Recognition of a Salmonella phage Eaf protein by an antibody Fv

A surface rich in charged groups and exposed backbone is costly to bind, because each polar group that loses its water needs a new partner. The site on the Eaf protein of a Salmonella phage posed this problem, with acidic, basic and nonpolar side chains interspersed across helices, strands and loops. All structures here were predicted, and every effect came from comparing computed interfaces, not from measurement.

Target sequence: MSNIDKLNDHELVDLKRDIERELKRRAEGPKITTYYVVSCITDAQHFTDMDCALRCLKRVTEDLMEWVAESPENRDYVNRCTGIVGAKLQVEEMNLDHFNMCVAEKYFDDICYPPETAQ

Starting Fv: VH: QVQLVQSGAEVKKPGASVKVSCKASGYIFTGYNIHWVRQAPGQGLEWMGYISPKIGYSKYNEKFRGKATMTSDTSASTAYMELSSLRSDDTAVYYCARRGGASFALAYWGQGTTVTVSS VL: DIVMTQSPSTLSASVGDRVTITCKASQDVYDYVAWYQQKPGKAPKLLISDADILQSGVPSRFSGSGSGTEFTLTISSLQPDDFATYFCQQDKKKPWTFGQGTKLEIK

Predicted starting complex, target first:
């Protein structure tokens, strides 16, 4: 900004427009997008669509029940754990820019569904 | 993109062992189990079991208990299946596979490793 | 173990035909059934998950239906690329089991 007095009128108008655009972006803040994490003993998956996350949660819960039933050692492992051991669904948020980067990098596990299911 | 690349074809004599590798890329290796499926010549598909790289747990189809040993190396993003005491009826194509996102269906497959056991 | 029985074992059809392959489970598997296509020398390719969920990149002429113990895979208008062997698989209860396969041939 040290040379603002050297700009012509057209350059000043363009700079003002650029400043106004940036201030609008800051005032709007990061846009929040919700995503879902399904966790269990063996894995953790990330989804953009709640129906995909709930289907996953159902399946991993059923698998955990079978796993616990397989042996006393498996059941004892679950009982001793203080961290994320069982199946759970977490609802998380990220700003839109971060979300779009995650989609481009295929971070979300609902790649098996057409994009229309991730609205 | 998710990719599973298997080791090359093997020819073995009865009584020998073989270790098939499955190198994973394009996803977090510890986030998913790796399943093994066999297909004898002119036959259907048989699920053999899985390895959980996250916790080092292996589950076997009872038919292959004692025949197959499934392991993984997280630092190499690679799963292994060792077949011991090979017999001619162990001749088959062996696939590694990984589930998709919201279902347990096997969405990603290695190219297969042909193991031939002959005297 | 849950037995998956496919019918027919071999199916001859012409391009443009509507084709139906059936799969019966020996016990209730809910909708936990997948369908795979396999061509000679290739790995199986997932077509359908959870009985009726079409996988990304699979042509819409493929569809699945069923629940409980009876399931169908339908190809609404057969194309040259569809001649292959098809497998159903249950993933409700381990050990996971496949049907014996249906070979779809050119008539």
């Amino acid at each position: 900004m040290s040379n603002i007095d050297k700009l012509n009128d057209h350059e000043l108008v363009d700079l003002k427009r650029d400043i106004e655009r940036e201030l609008k972006r800051r005032a709007e803040g990061p846009k929040i997008t919700t995503y879902y994490v399904v966790s269990c003993i063996t894995d953790a998956q990330h989804f953009t669509d709640m129906d995909c996350a709930l289907r996953c949660l159902k399946r991993v819960t059923e698998d955990l029940m079978e796993w616990v039933a397989e042996s006393p050692e498996n059941r004892d492992y679950v009982n001793r754990c203080t961290g994320i051991v069982g199946a759970k669904l977490q609802v998380e948020e990220m700003n839109l820019d971060h979300f779009n980067m995650c989609v481009a990098e295929k971070y979300f596990d609902d790649i098996c569904y057409p994009p229309e299911t991730a609205q | 993109q998710v990719q599973l690349v298997q080791s090359g074809a093997e020819v073995k004599k009865p009584g020998a062992s073989v270790k098939v590798s499955c190198k994973a890329s394009g996803y977090i290796f510890t986030g998913y189990n790796i399943h093994w499926v066999r297909q004898a010549p002119g036959q259907g598909l048989e699920w053999m079991g899985y390895i959980s790289p996250k916790i080092g747990y292996s589950k076997y189809n009872e038919k292959f208990r004692g025949k197959a040993t499934m392991t993984s190396d997280t630092s190499a993003s690679t799963a292994y299946m060792e077949l011991s005491s090979l017999r001619s009826d162990d001749t088959a194509v062996y696939y590694c596979a990984r589930r998709g996102g919201a279902s347990f269906a096997l969405a990603y497959w290695g190219q297969g490793t042909t193991v031939t056991v002959s005297s | 173990d849950i037995v998956m029985t496919q019918s027919p074992s071999t199916l001859s059809a012409s391009v443009g035909d509507r084709v139906t392959i059936t799969c019966k489970a020996s016990q209730d598997v809910y909708d936990y059934v997948a369908w795979y296509q396999q061509k000679p020398g290739k790995a199986p390719k997932l077509l359908i998950s959870d009985a009726d969920i079409l996988q990304s990149g699979v042509p819409s002429r493929f569809s699945g239906s069923g629940s409980g113990t009876e399931f169908t895979l339908t190809i609404s208008s057969l194309q040259p690329d569809d001649f292959a062997t098809y497998f159903c698989q249950q993933d409700k209860k381990k050990p996971w089991t496949f049907g014996q396969g249906t070979k779809l041939e050119i008539k």

Binder residues are marked HC (heavy chain) or LC (light chain) and numbered sequentially along each chain; unmarked residues belong to the target. At the outset, HC R99 formed a salt bridge with D43, HC K59 with E70, LC D91 with R59 and LC K94 with D63, while HC F104 lay against R59, V60 and D63. Each variant was made from the best design so far, called the reference, and compared with it. Substitutions were carried forward only when a variant became the new reference.

HC K59Q with HC Y108V left the modelled interaction about the same. Glutamine gave up the salt bridge to E70 and only grazed that residue and W67, while HC 108 had no stable contact in either form. The ion pair seemed dispensable, although new packing by HC Y57 and HC A102 may have offset its loss.

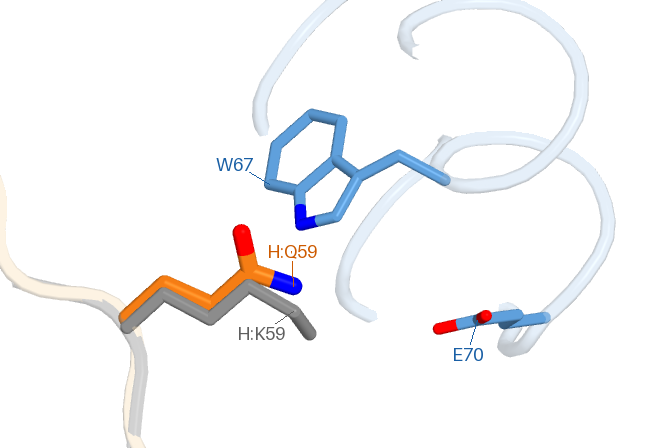
HC K59Q near W67 and E70, with the old binder overlaid on the new pose, the old side chain gray, the new one orange and target residues blue. Throughout, dashed lines are the polar contacts of just the one model drawn; the text counts only contacts that most of the models share.

With HC K54L and HC A102S, the modelled interaction became weaker. The lysine had hydrogen-bonded to the backbone of C40 and I41 and rested along I41, T42 and D43. Leucine, whose side chain cannot donate such bonds, scarcely met this loop. Serine kept the alanine's contact with C52 and exchanged Y113 for a hydrogen bond to R55. A poor match between leucine and the polar loop was a plausible cause.

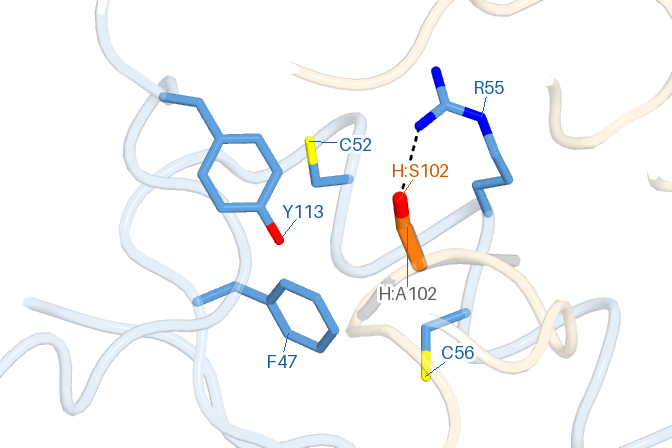
HC A102S with F47, C52, R55, C56 and Y113.

Combining HC A102W and HC F104D made the modelled interaction far weaker. Alanine had touched C52 and Y113, and phenylalanine had covered R59, V60 and D63, but the variant could not be placed reliably. Replacing an aromatic ring with a carboxylate beside D63 may have been costly, though the effect of the bulky tryptophan could not be separated.

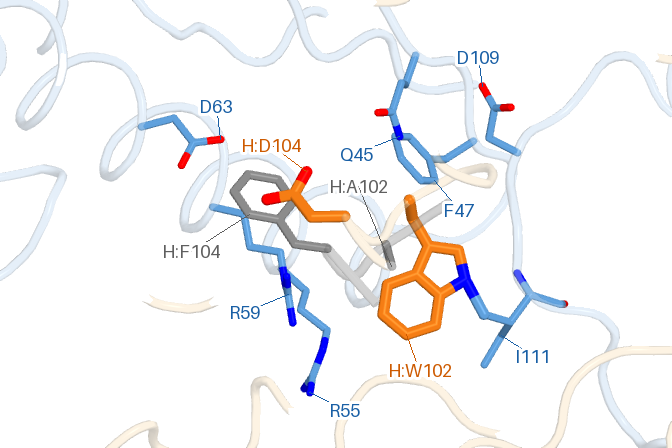
HC A102W and HC F104D amid F47, R55, R59, D63 and I111.

The variant carrying HC Y32H and HC R99L had a weaker modelled interaction. Histidine stayed against Q45 and bonded to the A44 backbone, but lacked the tyrosine's hydrogen bond to D109. Leucine lost both the arginine's salt bridge to D43 and its hydrogen bond to Q45. Two target carboxylates thus lost partners together, which probably outweighed the packing gained elsewhere.

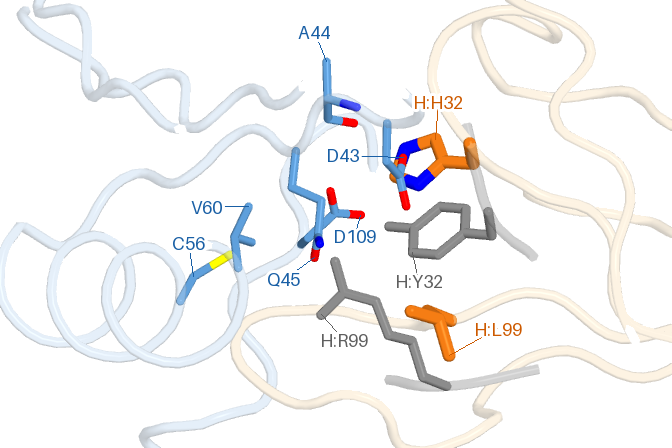
HC Y32H and HC R99L with D43, A44, Q45 and D109.

HC G100S and HC A102S made little difference to the modelled interaction. Neither glycine nor serine at HC 100 engaged the target steadily, and HC S102 retained C52 but not Y113. Small polar side chains appeared to be tolerated at both positions without finding a hydrogen-bond partner on the target.

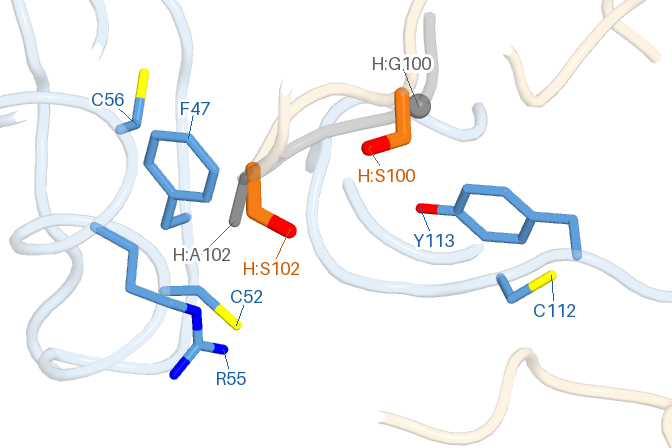
HC A102S and HC G100S, shown with F47, C52, R55 and Y113.

After HC G101I and LC Y32W, the modelled interaction was much weaker. The glycine had sat just within reach of Q45, F47, C56 and D109, while the tyrosine lay against R59 and E62 and hydrogen-bonded to the latter. No dependable arrangement emerged for the variant, so crowding by isoleucine and loss of the tyrosine hydroxyl remained possibilities only.

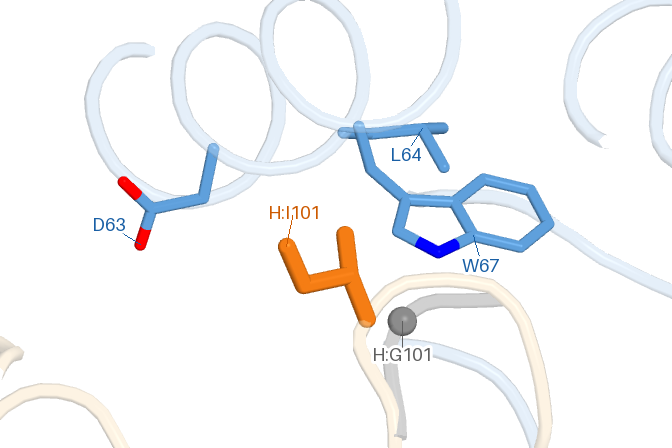
HC G101I with D63, L64 and W67, the old binder overlaid on the new pose.

Pairing HC A102S with LC Q55E left the modelled interaction essentially unchanged. Serine again held C52 without Y113, and LC 55 had no lasting contact before or after. With no target partner, the added charge presumably had little to contribute.

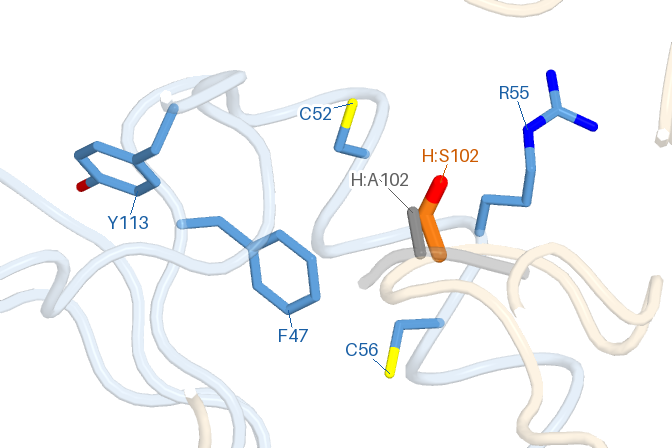
HC A102S among F47, C52, R55, C56 and Y113.

HC G101Y together with LC K94S greatly weakened the modelled interaction. Serine could not reproduce the lysine's salt bridge to D63, and tyrosine put a large ring where glycine had approached the target. The resulting geometry was uncertain. Both variants with bulk at HC 101 had now fared badly, suggesting limited room, although each carried a second substitution.

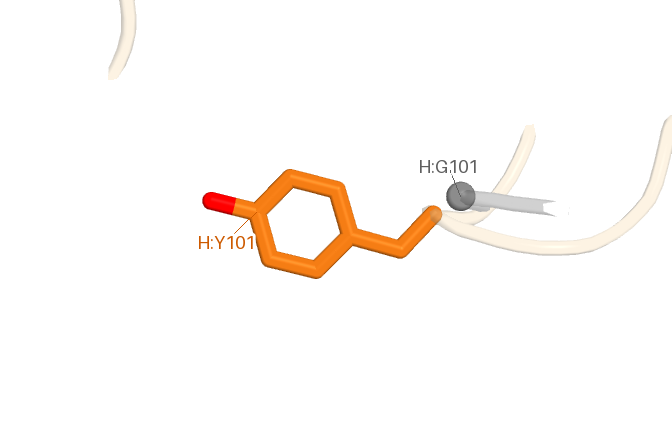
HC G101Y, with the old binder overlaid on the new pose and no target residue close enough to draw.

For HC K54R with LC D31E, the modelled interaction stayed level with the reference. Arginine preserved the lysine's backbone hydrogen bonds to C40 and I41 and added one to D43. The longer glutamate reached K58 to form a salt bridge, where aspartate had no steady partner. These additions brought no clear benefit, perhaps because polar contacts often only repay the cost of shedding water.

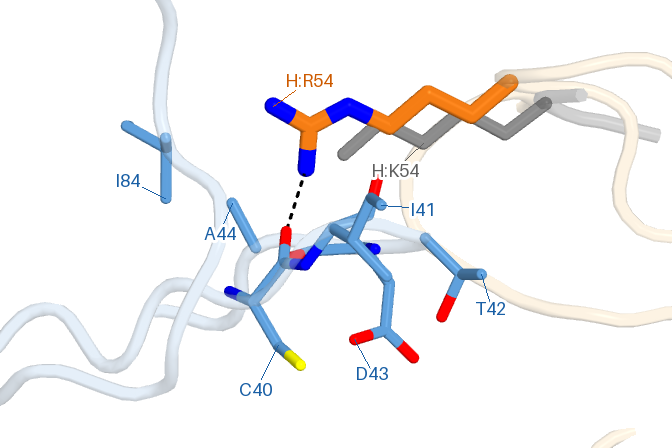
HC K54R beside C40, I41, T42 and D43.

A weaker modelled interaction followed HC R99H and LC Y32W. Histidine, shorter than arginine and mostly neutral, was unlikely to replace its bonds to D43 and Q45, and tryptophan lacked the tyrosine hydroxyl available to E62. The new contacts could not be established with confidence, and neither substitution could be singled out.

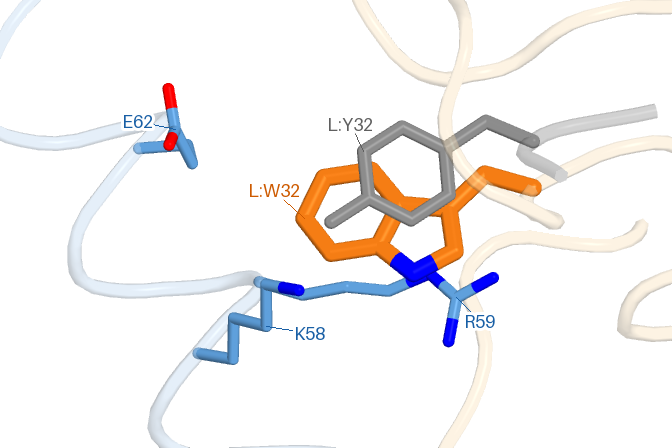
LC Y32W with K58, R59 and E62.

HC A102F and LC Y30T produced no appreciable change in the modelled interaction. Phenylalanine extended the alanine's contacts from C52 and Y113 to F47, R55 and E116, while LC 30 remained unengaged. There was evidently room for a ring at HC 102, but losses elsewhere, including the HC K54 bond to C40, may have cancelled the extra packing.

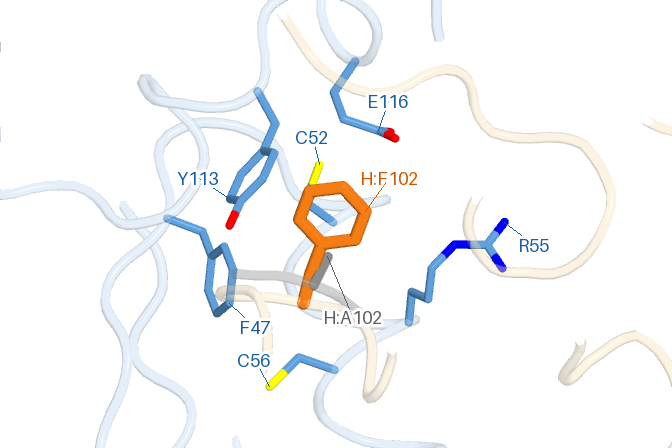
HC A102F with F47, C52, R55, Y113 and E116.

With HC G31N and HC K54R, the modelled interaction became stronger, and this variant became the reference. Asparagine kept the glycine's backbone hydrogen bond to Q45 and settled against A44, bonding to that residue's backbone through both its own backbone and its side chain. Arginine retained only packing against T42. Since HC K54R had brought no gain in an earlier pairing, the fit of the small amide to exposed backbone was the likelier explanation, though it was not tested alone.

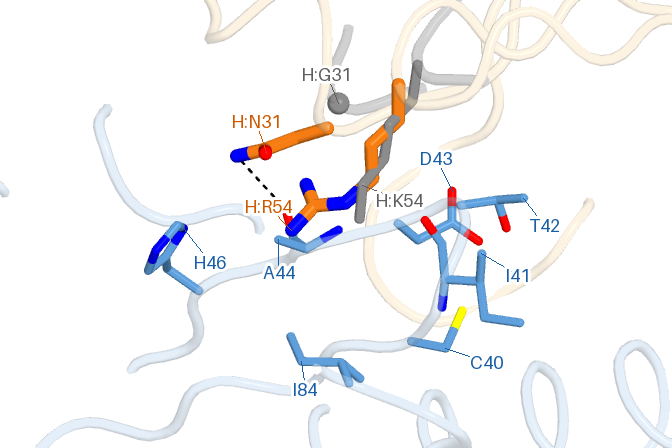
HC K54R and HC G31N with C40, I41, T42, D43 and A44.

Changing the same positions again, by HC N31R and HC R54G, made the modelled interaction weaker. HC R31 gained a salt bridge to D43 and a hydrogen bond to H46, but lost the backbone-to-backbone bond with A44. Glycine hardly reached T42, from which HC S52 and HC I55 also withdrew. Close fit along this segment may have mattered more than another ion pair.

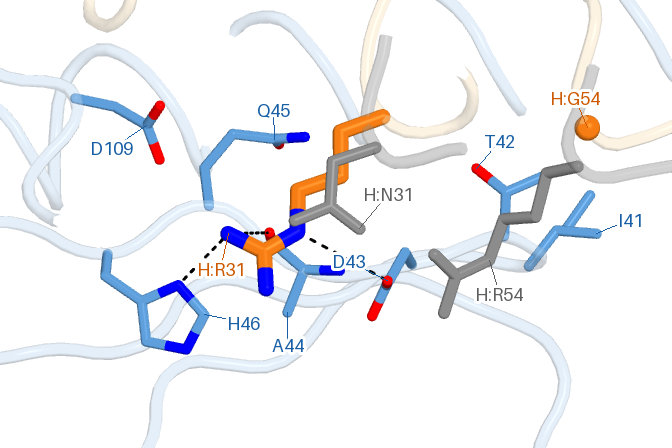
HC N31R and HC R54G with T42, D43, A44, Q45 and H46.

With HC N33D and HC A102S, the modelled interaction held steady. Asparagine had only skirted T42 and D43, and aspartate now placed a like charge near D43. Serine kept R55 and traded F47 for C52. The contacts did not explain why the expected repulsion, and the loss of the HC N31 backbone pairing with A44, cost so little.

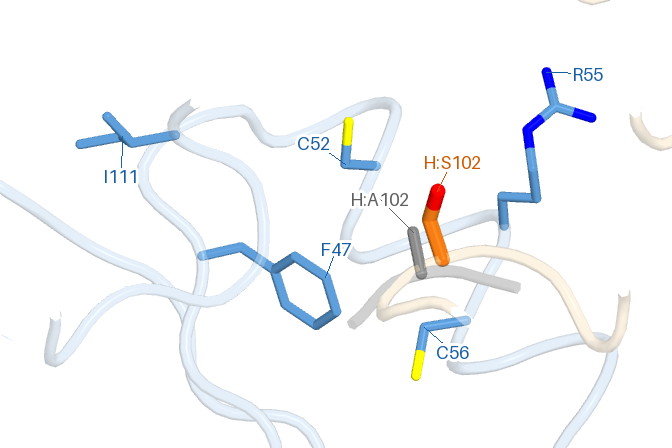
HC A102S with F47, C52, R55, C56 and I111.

HC N33A and HC S52A strengthened the modelled interaction, and both entered the reference. In place of the asparagine's glancing contact, HC A33 made a hydrogen bond from its backbone to D43. HC A52 lay against T42 as serine had, and LC I53 gained contact with I111. Trimming the two polar side chains may have let the target loop approach the binder's backbone at a lower cost in desolvation.

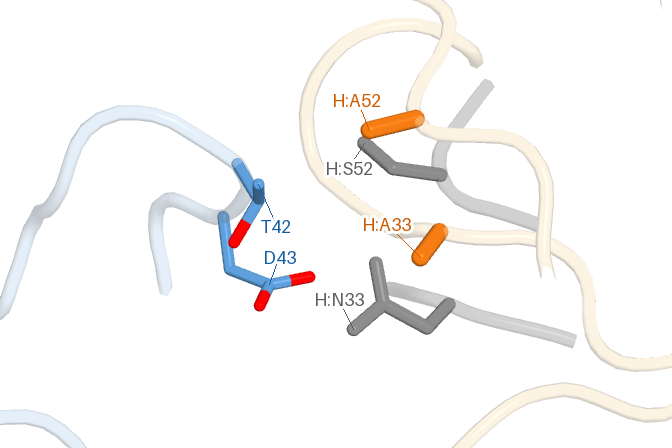
HC N33A and HC S52A beside T42 and D43.

Introducing LC D52W and LC S56L left the modelled interaction much as it was. Aspartate had brushed P114 and P115, whereas tryptophan lay against Y113, A118 and Q119. Leucine, like serine, made only marginal contact with I111. Packing against a possibly mobile chain end may have been worth little, and LC I53 and LC L54 lost their contacts with I111 and P115, respectively.

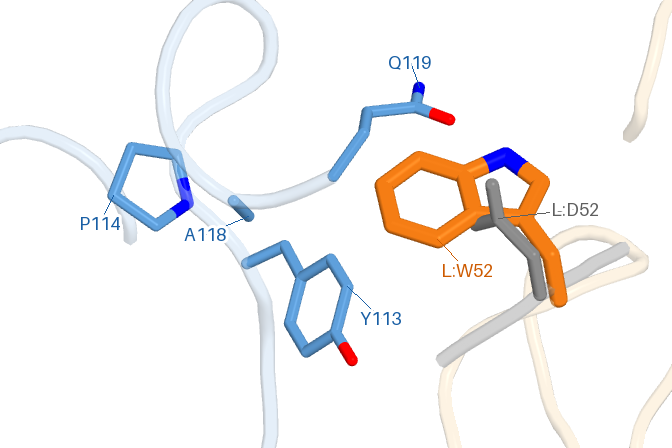
LC D52W with Y113, P114, A118 and Q119.

HC K59Y with LC K93Y gave a slightly stronger modelled interaction and became the reference. HC Y59 replaced the salt bridge to E70 with a hydrogen bond and rested against both W67 and E70. LC Y93 covered E66, which lysine had hardly reached. Tyrosine may have suited this helix by offering a broad ring while remaining polar, but the small gain could not be assigned to either position.

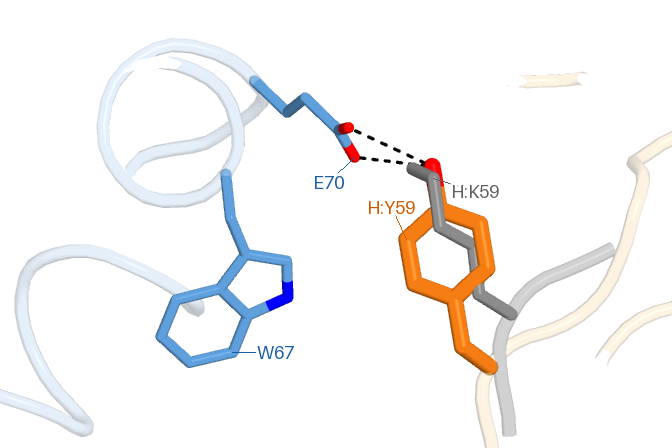
HC K59Y beside W67 and E70.

With HC R54G and LC I53Y, the modelled interaction was about equal to the reference. Arginine by now only skimmed the segment from S39 to A44, so little was apparently lost when glycine made no stable contact. Tyrosine kept the isoleucine's contacts with C112 and Y113 and exchanged I111 for R55 and P114, seemingly an even trade.

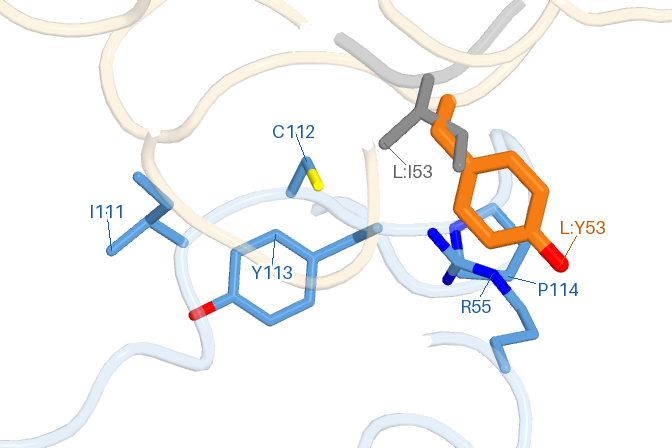
LC I53Y with R55, I111, C112, Y113 and P114.

The best design overall carried HC G31N, HC N33A, HC S52A, HC K54R, HC K59Y and LC K93Y. Its modelled interaction was far stronger than that of the starting Fv, and its interface was predicted with moderate confidence.

Final sequence: VH: QVQLVQSGAEVKKPGASVKVSCKASGYIFTNYAIHWVRQAPGQGLEWMGYIAPRIGYSYYNEKFRGKATMTSDTSASTAYMELSSLRSDDTAVYYCARRGGASFALAYWGQGTTVTVSS VL: DIVMTQSPSTLSASVGDRVTITCKASQDVYDYVAWYQQKPGKAPKLLISDADILQSGVPSRFSGSGSGTEFTLTISSLQPDDFATYFCQQDKYKPWTFGQGTKLEIK

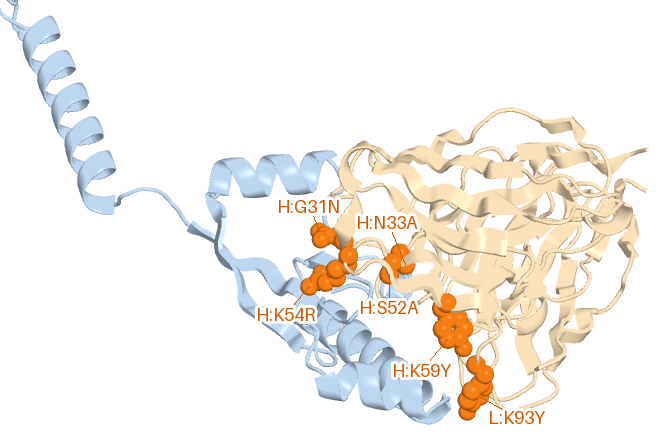
The whole final complex, with the target pale blue, the binder pale orange and side chains that differ from the start as orange spheres.

Taken together, the predictions favored a binder that fitted closely along T42 to Q45. This meant asparagine at HC 31 against the A44 backbone, small side chains at HC 33 and HC 52, arginine at HC 99 for D43 and Q45, and tyrosine at HC 32 for Q45 and D109. Along the helical surface they favored aromatic side chains, with HC F104 over R59, V60 and D63, LC Y32 at R59 and E62 and, by a small joint margin, HC Y59 at W67 and E70 and LC Y93 at E66. Complementary charges accompanied these rings: LC D31, LC D50 and LC D91 faced the R55 and R59 pair, and LC K94 faced D63.

The predictions disfavored variants with bulk at HC 101, an acid at HC 104, tryptophan at LC 32, leucine at HC 54, arginine at HC 31 or a replacement for HC R99, although each was seen only alongside another substitution. HC 102 accommodated alanine, serine or phenylalanine. Extra salt bridges and larger rings near the target's C-terminal tail brought no clear predicted gain, which came instead with backbone hydrogen bonds and closely fitting side chains.